Nanobody design against a BIG2 domain-containing protein

The target was a BIG2 domain-containing protein from a Gemmatimonadota bacterium: MMIPVAMSISISPAELSFTAIGQTASVVATVKDQNGAPMAAMIEWMTTDDSVVSISSEGPVSSITVTSVGTGTATIVASSYPVAVSAAVTVVQDSGATP

The starting nanobody, numbered sequentially along its chain: EVQLAESGGGLVEPGGSLRLSCAASGRTFNIVIMGWGRQAPGKQRELVATITSEGTTTYVDSVKGRFTISRDNAKNTVYLQMNSLKPEDTAVYYCNAYEDIADPGLRYSWGQGTQVTVSS

Predicted structure:
């Protein structure tokens, strides 16, 4: 029996665009083994700028909630040693211009 | 490959300070994020602080205002200044680094860890 080995990690969505502060989205990471099959793995999540986007990270979950907290850009990184993947986040504050 | 070496851990009384250092060596050209995580006994490793090559930092809420991460890009070294230490900061502290290798995204590495113990 072959033991699954983490060979790749993917993230969905790979881009998030928020139009207001306080919006949320789900982000899912998938780790695949040497055969390309999904596998259970510990996934560590981080944001590169917690003044722009926050994450709900309680342990090694494959899905997190991402929340816009400030305008700007940031990157969400999902890691399962030795591989990692990132998603780009852009937060703007739509002024609510209505026709 | 990137290799990470931590130092600066030790035993300190509550309210004390420590400064951790981590030197990256080997293939360091494309390290884009460095940081620190920690693992207390019986708990999962948590990220503590990160710093990008451009200087943007993040901190876990429990250490904001007490810990400061900094980076010397010329030496590929990251530092964690830990002030106002509390018993709940007791953990093995691990340095980490993320390398942009373009093809499969990022590669990340952890060091061997350095023990920090906050106890009276």
């Amino acid at each position: 029996m072959m033991i699954p080995v983490a060979m790749s990690i993917s993230i969905s969505p790979a881009e998030l665009s928020f139009t207001a502060i306080g919006q949320t989205a789900s982000v899912v990471a998938t780790v695949k083994d040497q055969n390309g099959a999904p596998m259970a793995a510990m996934i560590e999540w981080m944001t590169t700028d917690d003044s722009v986007v926050s994450i709900s990270s309680e342990g090694p979950v494959s899905s997190i909630t991402v929340t816009s907290v400030g305008t700007g850009t940031a990157t969400i990184v999902a890691s399962s040693y030795p591989v990692a993947v990132s998603a780009a986040v852009t937060v703007v504050q739509d002024s609510g211009a209505t026709p | 490959e990137v290799q990470l070496a931590e130092s600066g851990g030790g035993l300190v009384e509550p309210g004390g300070s420590l400064r951790l250092s981590c030197a990256a060596s080997g293939r360091t050209f494309n390290i884009v994020i460095m940081g620190w995580g920690r693992q207390a006994p019986g708990k999962q490793r948590e990220l503590v602080a990160t710093i990008t090559s451009e200087g943007t930092t993040t901190y876990v809420d429990s250490v904001k205002g007490r810990f400061t991460i900094s980076r010397d890009n010329a030496k590929n070294t990251v530092y964690l200044q830990m002030n106002s230490l509390k018993p709940e900061d007791t953990a093995v502290y691990y340095c980490n680094a993320y390398e942009d290798i373009a093809d499969p995204g990022l590669r990340y590495s952890w060091g061997q860890g350095t023990q920090v113990t906050v106890s009276s």

All structures and binding changes here came from computer predictions, not measurements.

The first step was T52N, in the binder's CDR2, where threonine rested against target T48. The variant was a drop, predicted to bind worse. It could not be placed reliably on the target, perhaps because the more polar asparagine lacks threonine's compact, branched shape.

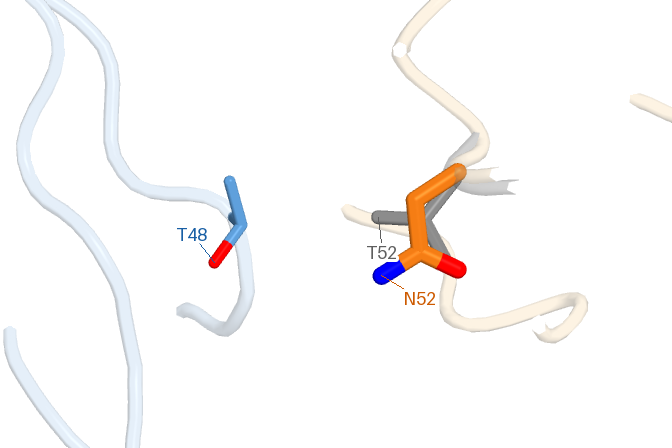
T52N overlaid on the earlier pose near T48, with the old side chain gray, the new one orange and the target blue. Each close-up shows one of several predicted models, with close polar atoms joined by dashes; only those that persist from model to model count as bonds in the text.

Next came T58V in CDR2 and Y108E in CDR3. T58 lay against target T48, D49 and D50, while Y108 hydrogen-bonded to target E44, leaned on S79 and Y81, and made a backbone hydrogen bond with P82. The variant was expected to show weaker binding than the working design. Its position was uncertain. Glutamate may have repelled target E44, but the swaps were not tested separately.

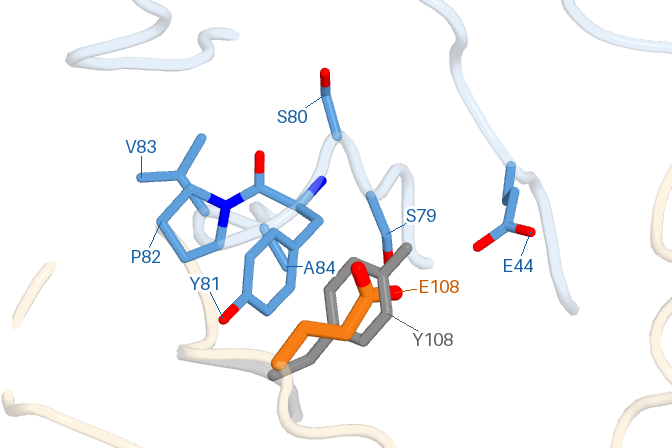
Y108E overlaid on the earlier pose near target E44, S79, Y81 and P82.

Step three paired I33V with T58R. I33, in CDR1, sat against target M46 and T48, and T58 against the target's T48–D50 loop. The pair was predicted to be unfavorable for binding. No dependable complex emerged, so offering that acidic loop a positive charge was not enough, at least with residue 33 shortened.

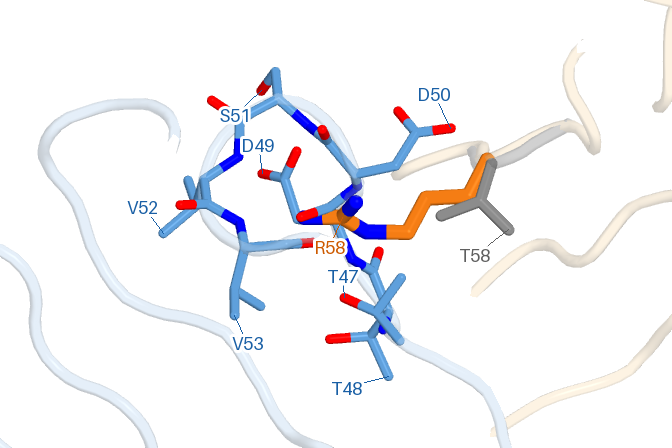
T58R overlaid on the earlier pose near target T48, D49 and D50.

I33S and T52N then changed two residues that shared target T48, with I33 also touching M46. This variant was a drop, with worse modelled binding. Its placement was unresolved. Serine gave up hydrophobic surface, but T52N had already lost ground alone, so the cost of I33S was unknown.

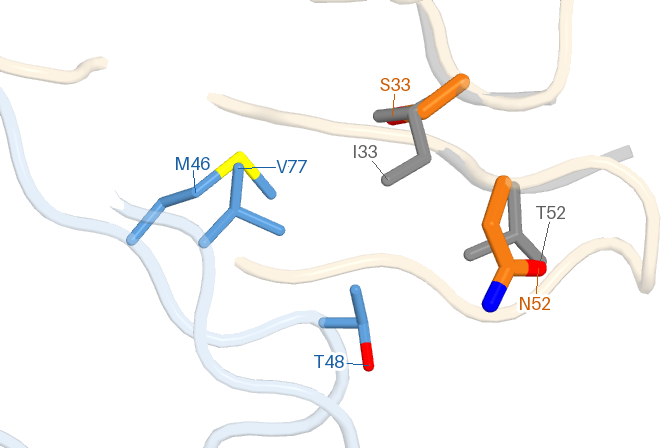
I33S and T52N overlaid on the earlier pose near target M46, T48 and V77.

Y59R in CDR2 and S109M in CDR3 replaced residues that only grazed target D50 and Y81, respectively. Binding was expected to be on par with the working design, which was left unchanged. The new side chains stayed just as peripheral, probably explaining the tie. Binder Y108 gained target P82 as a packing partner but lost its bond to E44, binder L106 left target V77, and binder K64 lost its salt bridge to target D50.

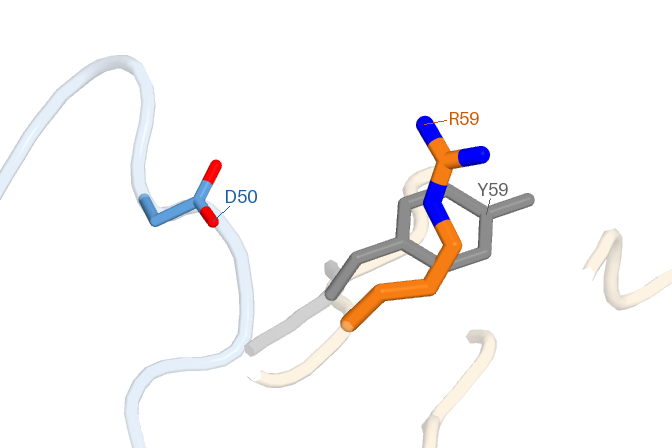
Y59R beside target D50.

L106W changed a CDR3 leucine that nestled against target V77 and A84 and bonded to A84 backbone to backbone. The swap was computed to be unfavorable. The model found no convincing arrangement, possibly because the rigid indole was too bulky to fit with that backbone bond intact.

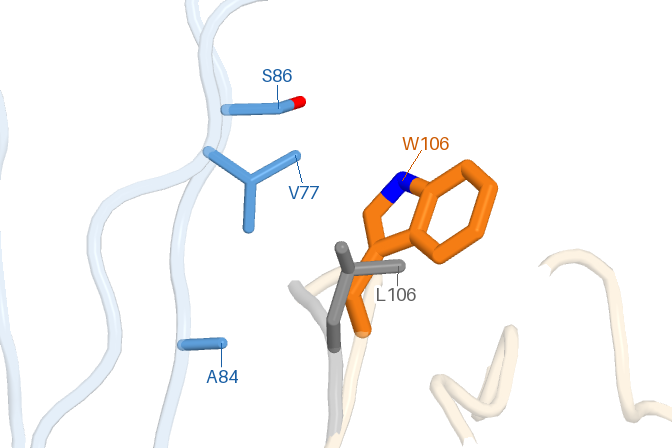
L106W overlaid on the earlier pose near target V77, A84 and S86.

I33L and Y98F followed. Both old residues touched target M46, with I33 also reaching T48. Y98, in CDR3, additionally covered target V77 and A84 and hydrogen-bonded to S79. The variant was a drop, predicted to bind worse. Its docking was doubtful, and either the shifted branch at 33 or the missing hydroxyl at 98 could have been responsible.

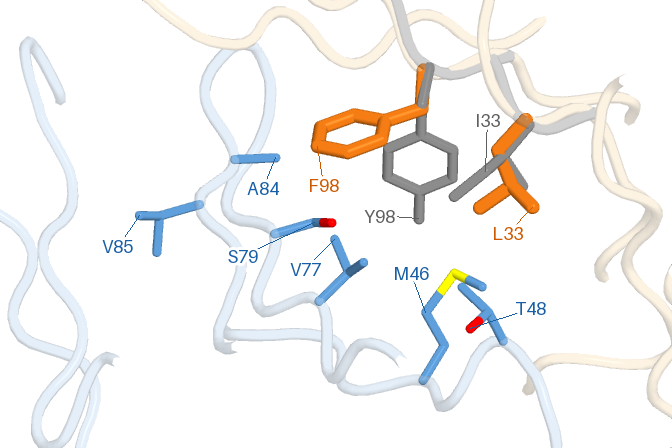
Y98F and I33L overlaid on the earlier pose near target M46, T48, V77 and S79.

L106V returned to the leucine on target V77 and A84. The variant was predicted to bind more weakly than the working design. It had no trustworthy placement. Together with tryptophan, this suggested that the site needed a flexible, medium-length side chain as well as hydrophobicity.

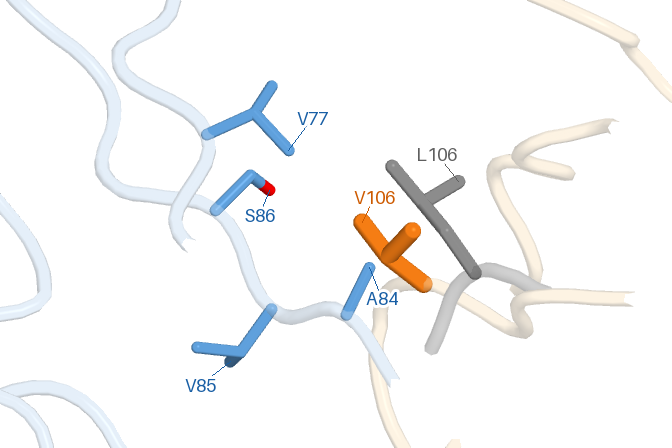
L106V near target V77, A84, V85 and S86.

V32P in CDR1 came with P104G in CDR3. V32 had no stable contact with the target, and P104 only brushed target A84. The pair was predicted to be favorable and entered the working design. Neither new residue held a consistent contact, and binder L106 slipped off target V77, so the contacts did not explain the gain. A stiffer CDR1 or a freer CDR3 may have helped.

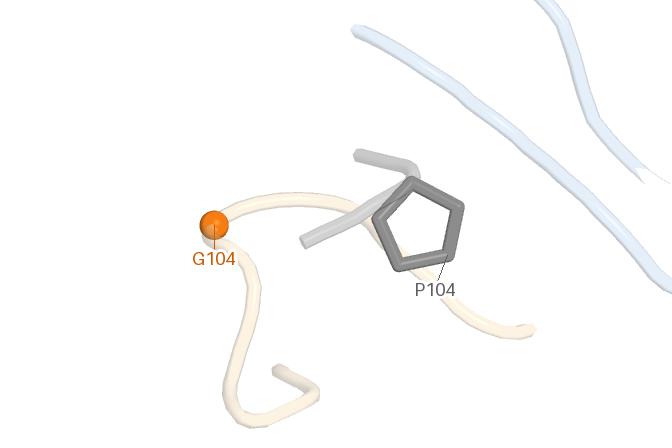
P104G, with the earlier binder overlaid on the new pose and no target residue close enough to show.

T52Y put an aromatic ring where threonine met target T48. This variant was a drop, with far worse predicted binding. No reliable complex was found. With asparagine also disfavored, the spot seemed to suit threonine's small size and shape.

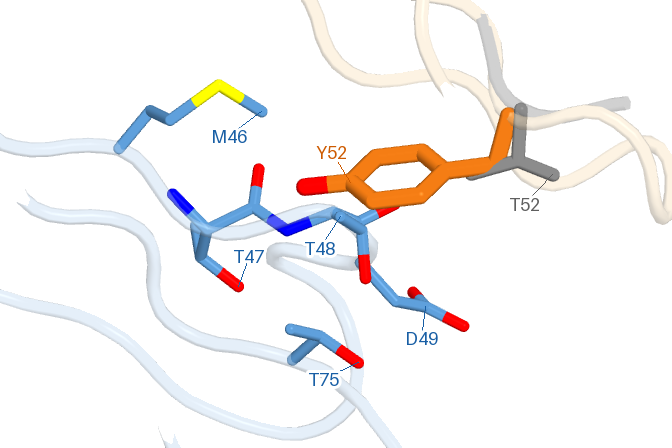
T52Y overlaid on the earlier pose near target M46, T48 and D49.

T58P replaced a threonine that by then touched target T48 and D50. Binding was expected to be much weaker than in the working design. The binder's position became uncertain. Proline has no backbone NH or polar side chain, and may have distorted the strand facing this loop.

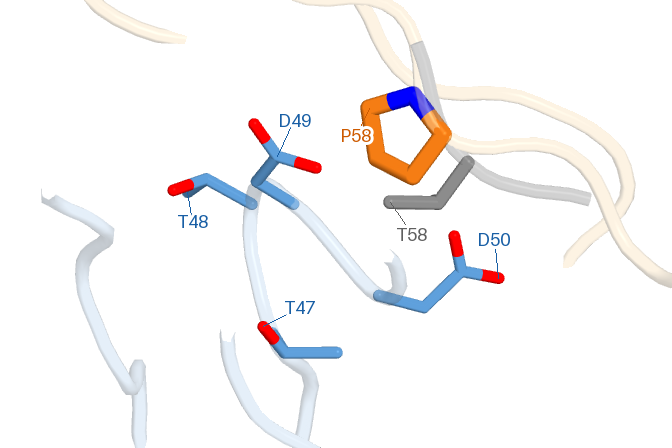
T58P beside target T47, T48, D49 and D50.

G105L added a side chain to a CDR3 glycine that skimmed target A84. The swap was modelled as favorable and was carried forward. Leucine lightly touched target I9 and A84, while the hydrogen bonds from binder Y98 to target S79 and from binder Y108 to target E44 disappeared. Extra hydrophobic cover may have helped, though such faint contacts hardly explained the result.

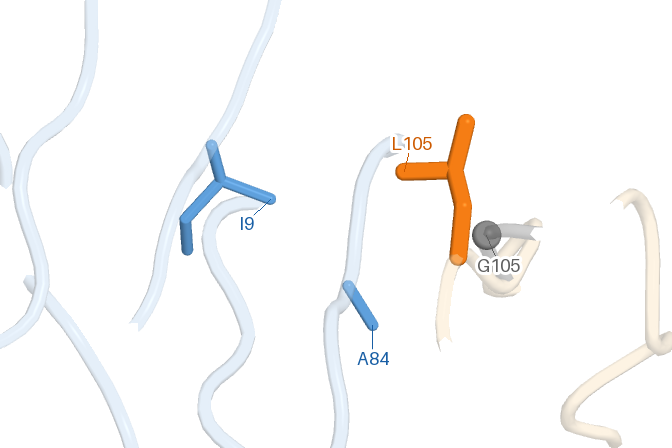
G105L near target I9 and A84.

T58N changed a threonine now resting only on target T48. The variant was a keeper, predicted to bind better, and became the working design. Asparagine hydrogen-bonded to the backbone of target T47 and D50 and lay against T48, D49 and D50. Its short amide apparently matched the loop's exposed backbone, enough to outweigh binder D61 coming near the similarly charged target D50.

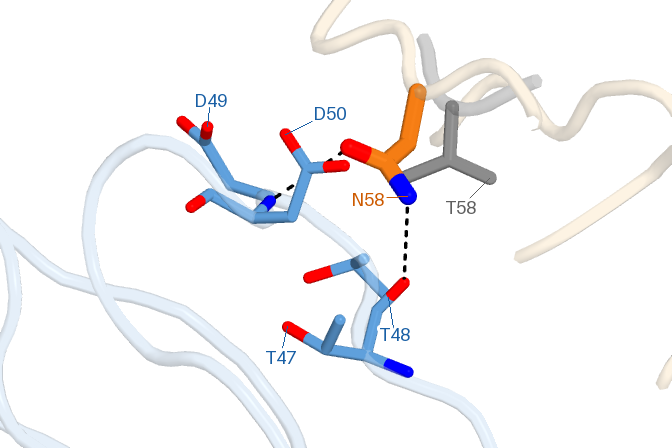
T58N beside target T47, T48, D49 and D50.

T56D altered the CDR2 threonine lying on target D49. The variant was expected to bind far more weakly than the working design. Aspartate kept no lasting contact, probably repelled by the acidic loop, and a new salt bridge between binder R45 and target E44 did not compensate.

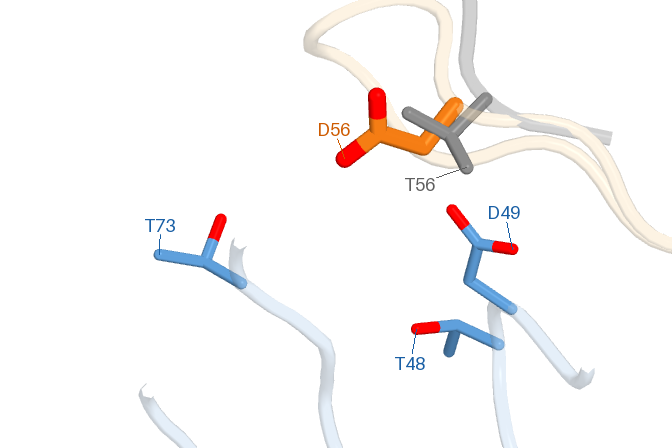
T56D near target T48, D49 and T73.

T56V was then combined with Y108V. T56 touched target D49, while Y108 leaned on target S79 and Y81 and bonded to P82 through the backbone. The pair was predicted to be favorable, and both swaps joined the working design. V56 kept the D49 contact, and V108 sat against Y81 and P82 with the backbone bond intact. Valine's preference for extended backbones may have helped at either site, but neither swap could be credited alone.

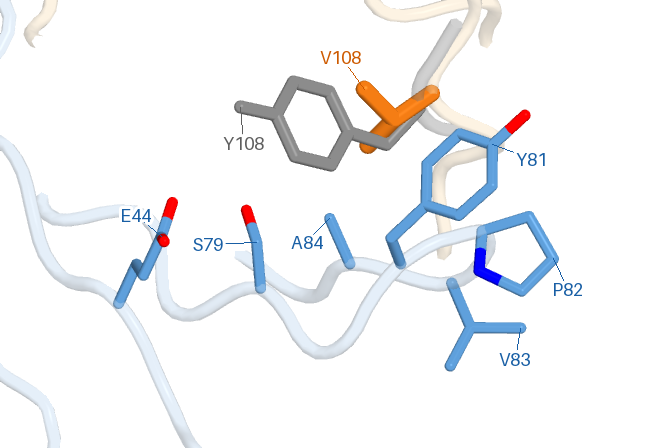
Y108V near target S79, Y81 and P82.

N58H and Y98M came next. N58 gripped the target's T47–D50 backbone, and Y98 covered target M46, V77 and A84. The variant was a drop, with far worse computed binding. H58 bonded to and touched only D50, and M98 retained only V77. Binder I33 and L47 also lost target M46, and binder D61 moved away from D50. Weakening both the loop grip and the hydrophobic patch probably explained the loss, though each swap's share was unknown.

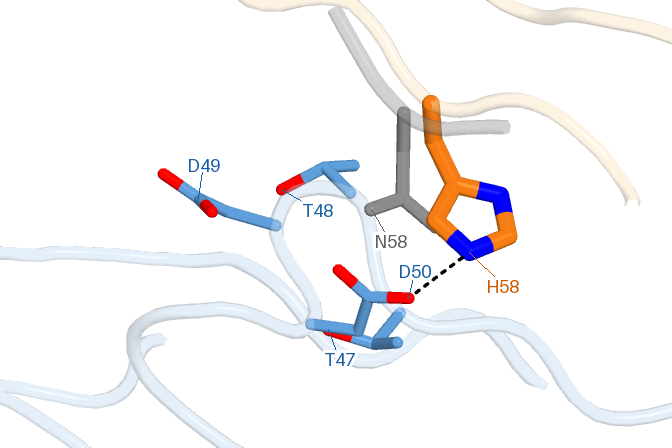
N58H beside target T47, T48, D49 and D50.

V108W replaced the valine on target Y81 and P82. The variant was predicted to show weaker binding than the working design. Tryptophan kept the backbone bond and Y81 and reached target E44 and S79, but no longer packed against P82. A compact fit there seemed to matter more than broad coverage.

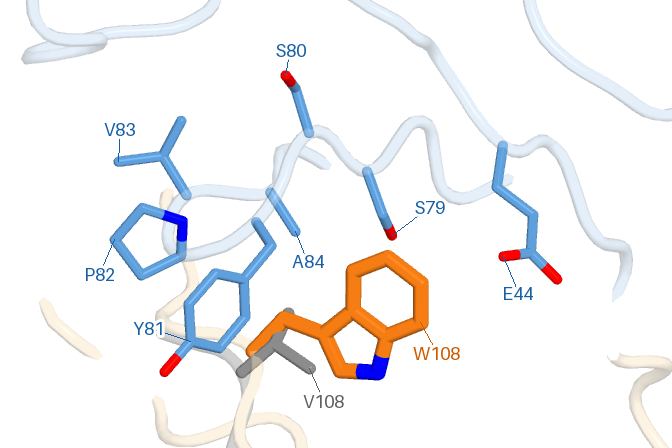
V108W near target E44, S79, Y81 and P82.

L106M changed the leucine that touched target A84 and bonded to its backbone. The swap was predicted to be neutral, and leucine stayed. Methionine kept both interactions and reached target V85, but binder G104 lost its backbone bond to target S86. These changes may have cancelled, with methionine's flexible chain fitting where tryptophan and valine had not in the starting design.

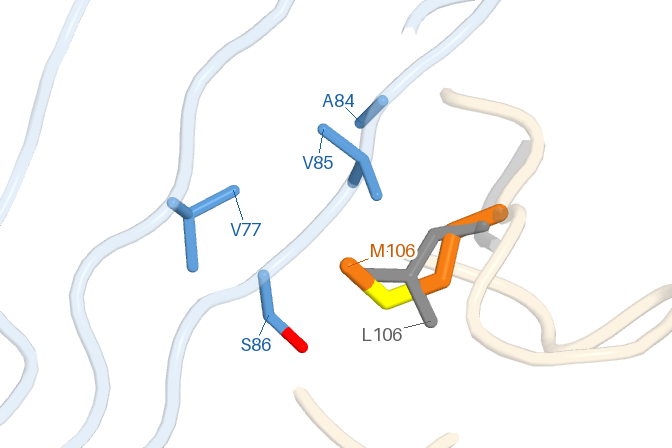
L106M near target V77, A84, V85 and S86.

The best design carried V32P, T56V, T58N, P104G, G105L and Y108V. It had a confidently modelled interface and was predicted to bind far better than the start: EVQLAESGGGLVEPGGSLRLSCAASGRTFNIPIMGWGRQAPGKQRELVATITSEGVTNYVDSVKGRFTISRDNAKNTVYLQMNSLKPEDTAVYYCNAYEDIADGLLRVSWGQGTQVTVSS

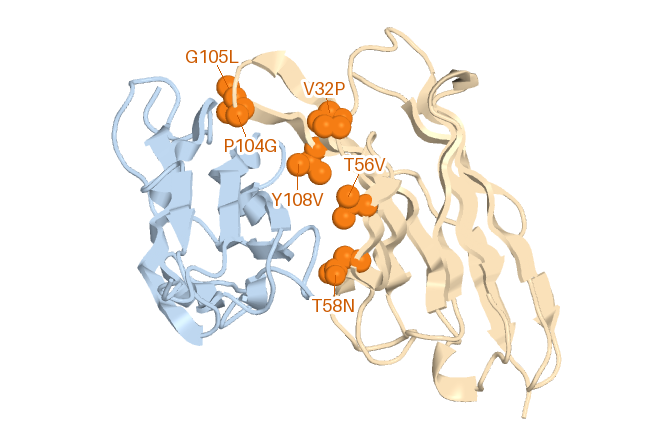
The final complex, with the target pale blue, the binder pale orange and the changed side chains as orange spheres.

Overall, the predictions favored hydrophobic cover over target M46, supplied by binder I33, L47, T50 and Y98, with the tyrosine also spanning target V77 and A84. Every variant altering 33 or 98 fared worse, although each carried a second swap. At the target's T47–D50 loop, they favored threonine at binder 52, a small uncharged residue at 56 and asparagine at 58, with binder K64 forming a salt bridge to target D50.

In CDR3, they favored backbone bonds from binder G104, L106 and V108 to target S86, A84 and P82, respectively. Leucine suited 105, leucine or methionine suited 106, and compact valine at 108 joined binder W110 against target Y81. The binder residues to avoid, on these predictions, were aspartate at 56, proline at 58, asparagine or tyrosine at 52, valine at 106, and tryptophan at 106 or 108.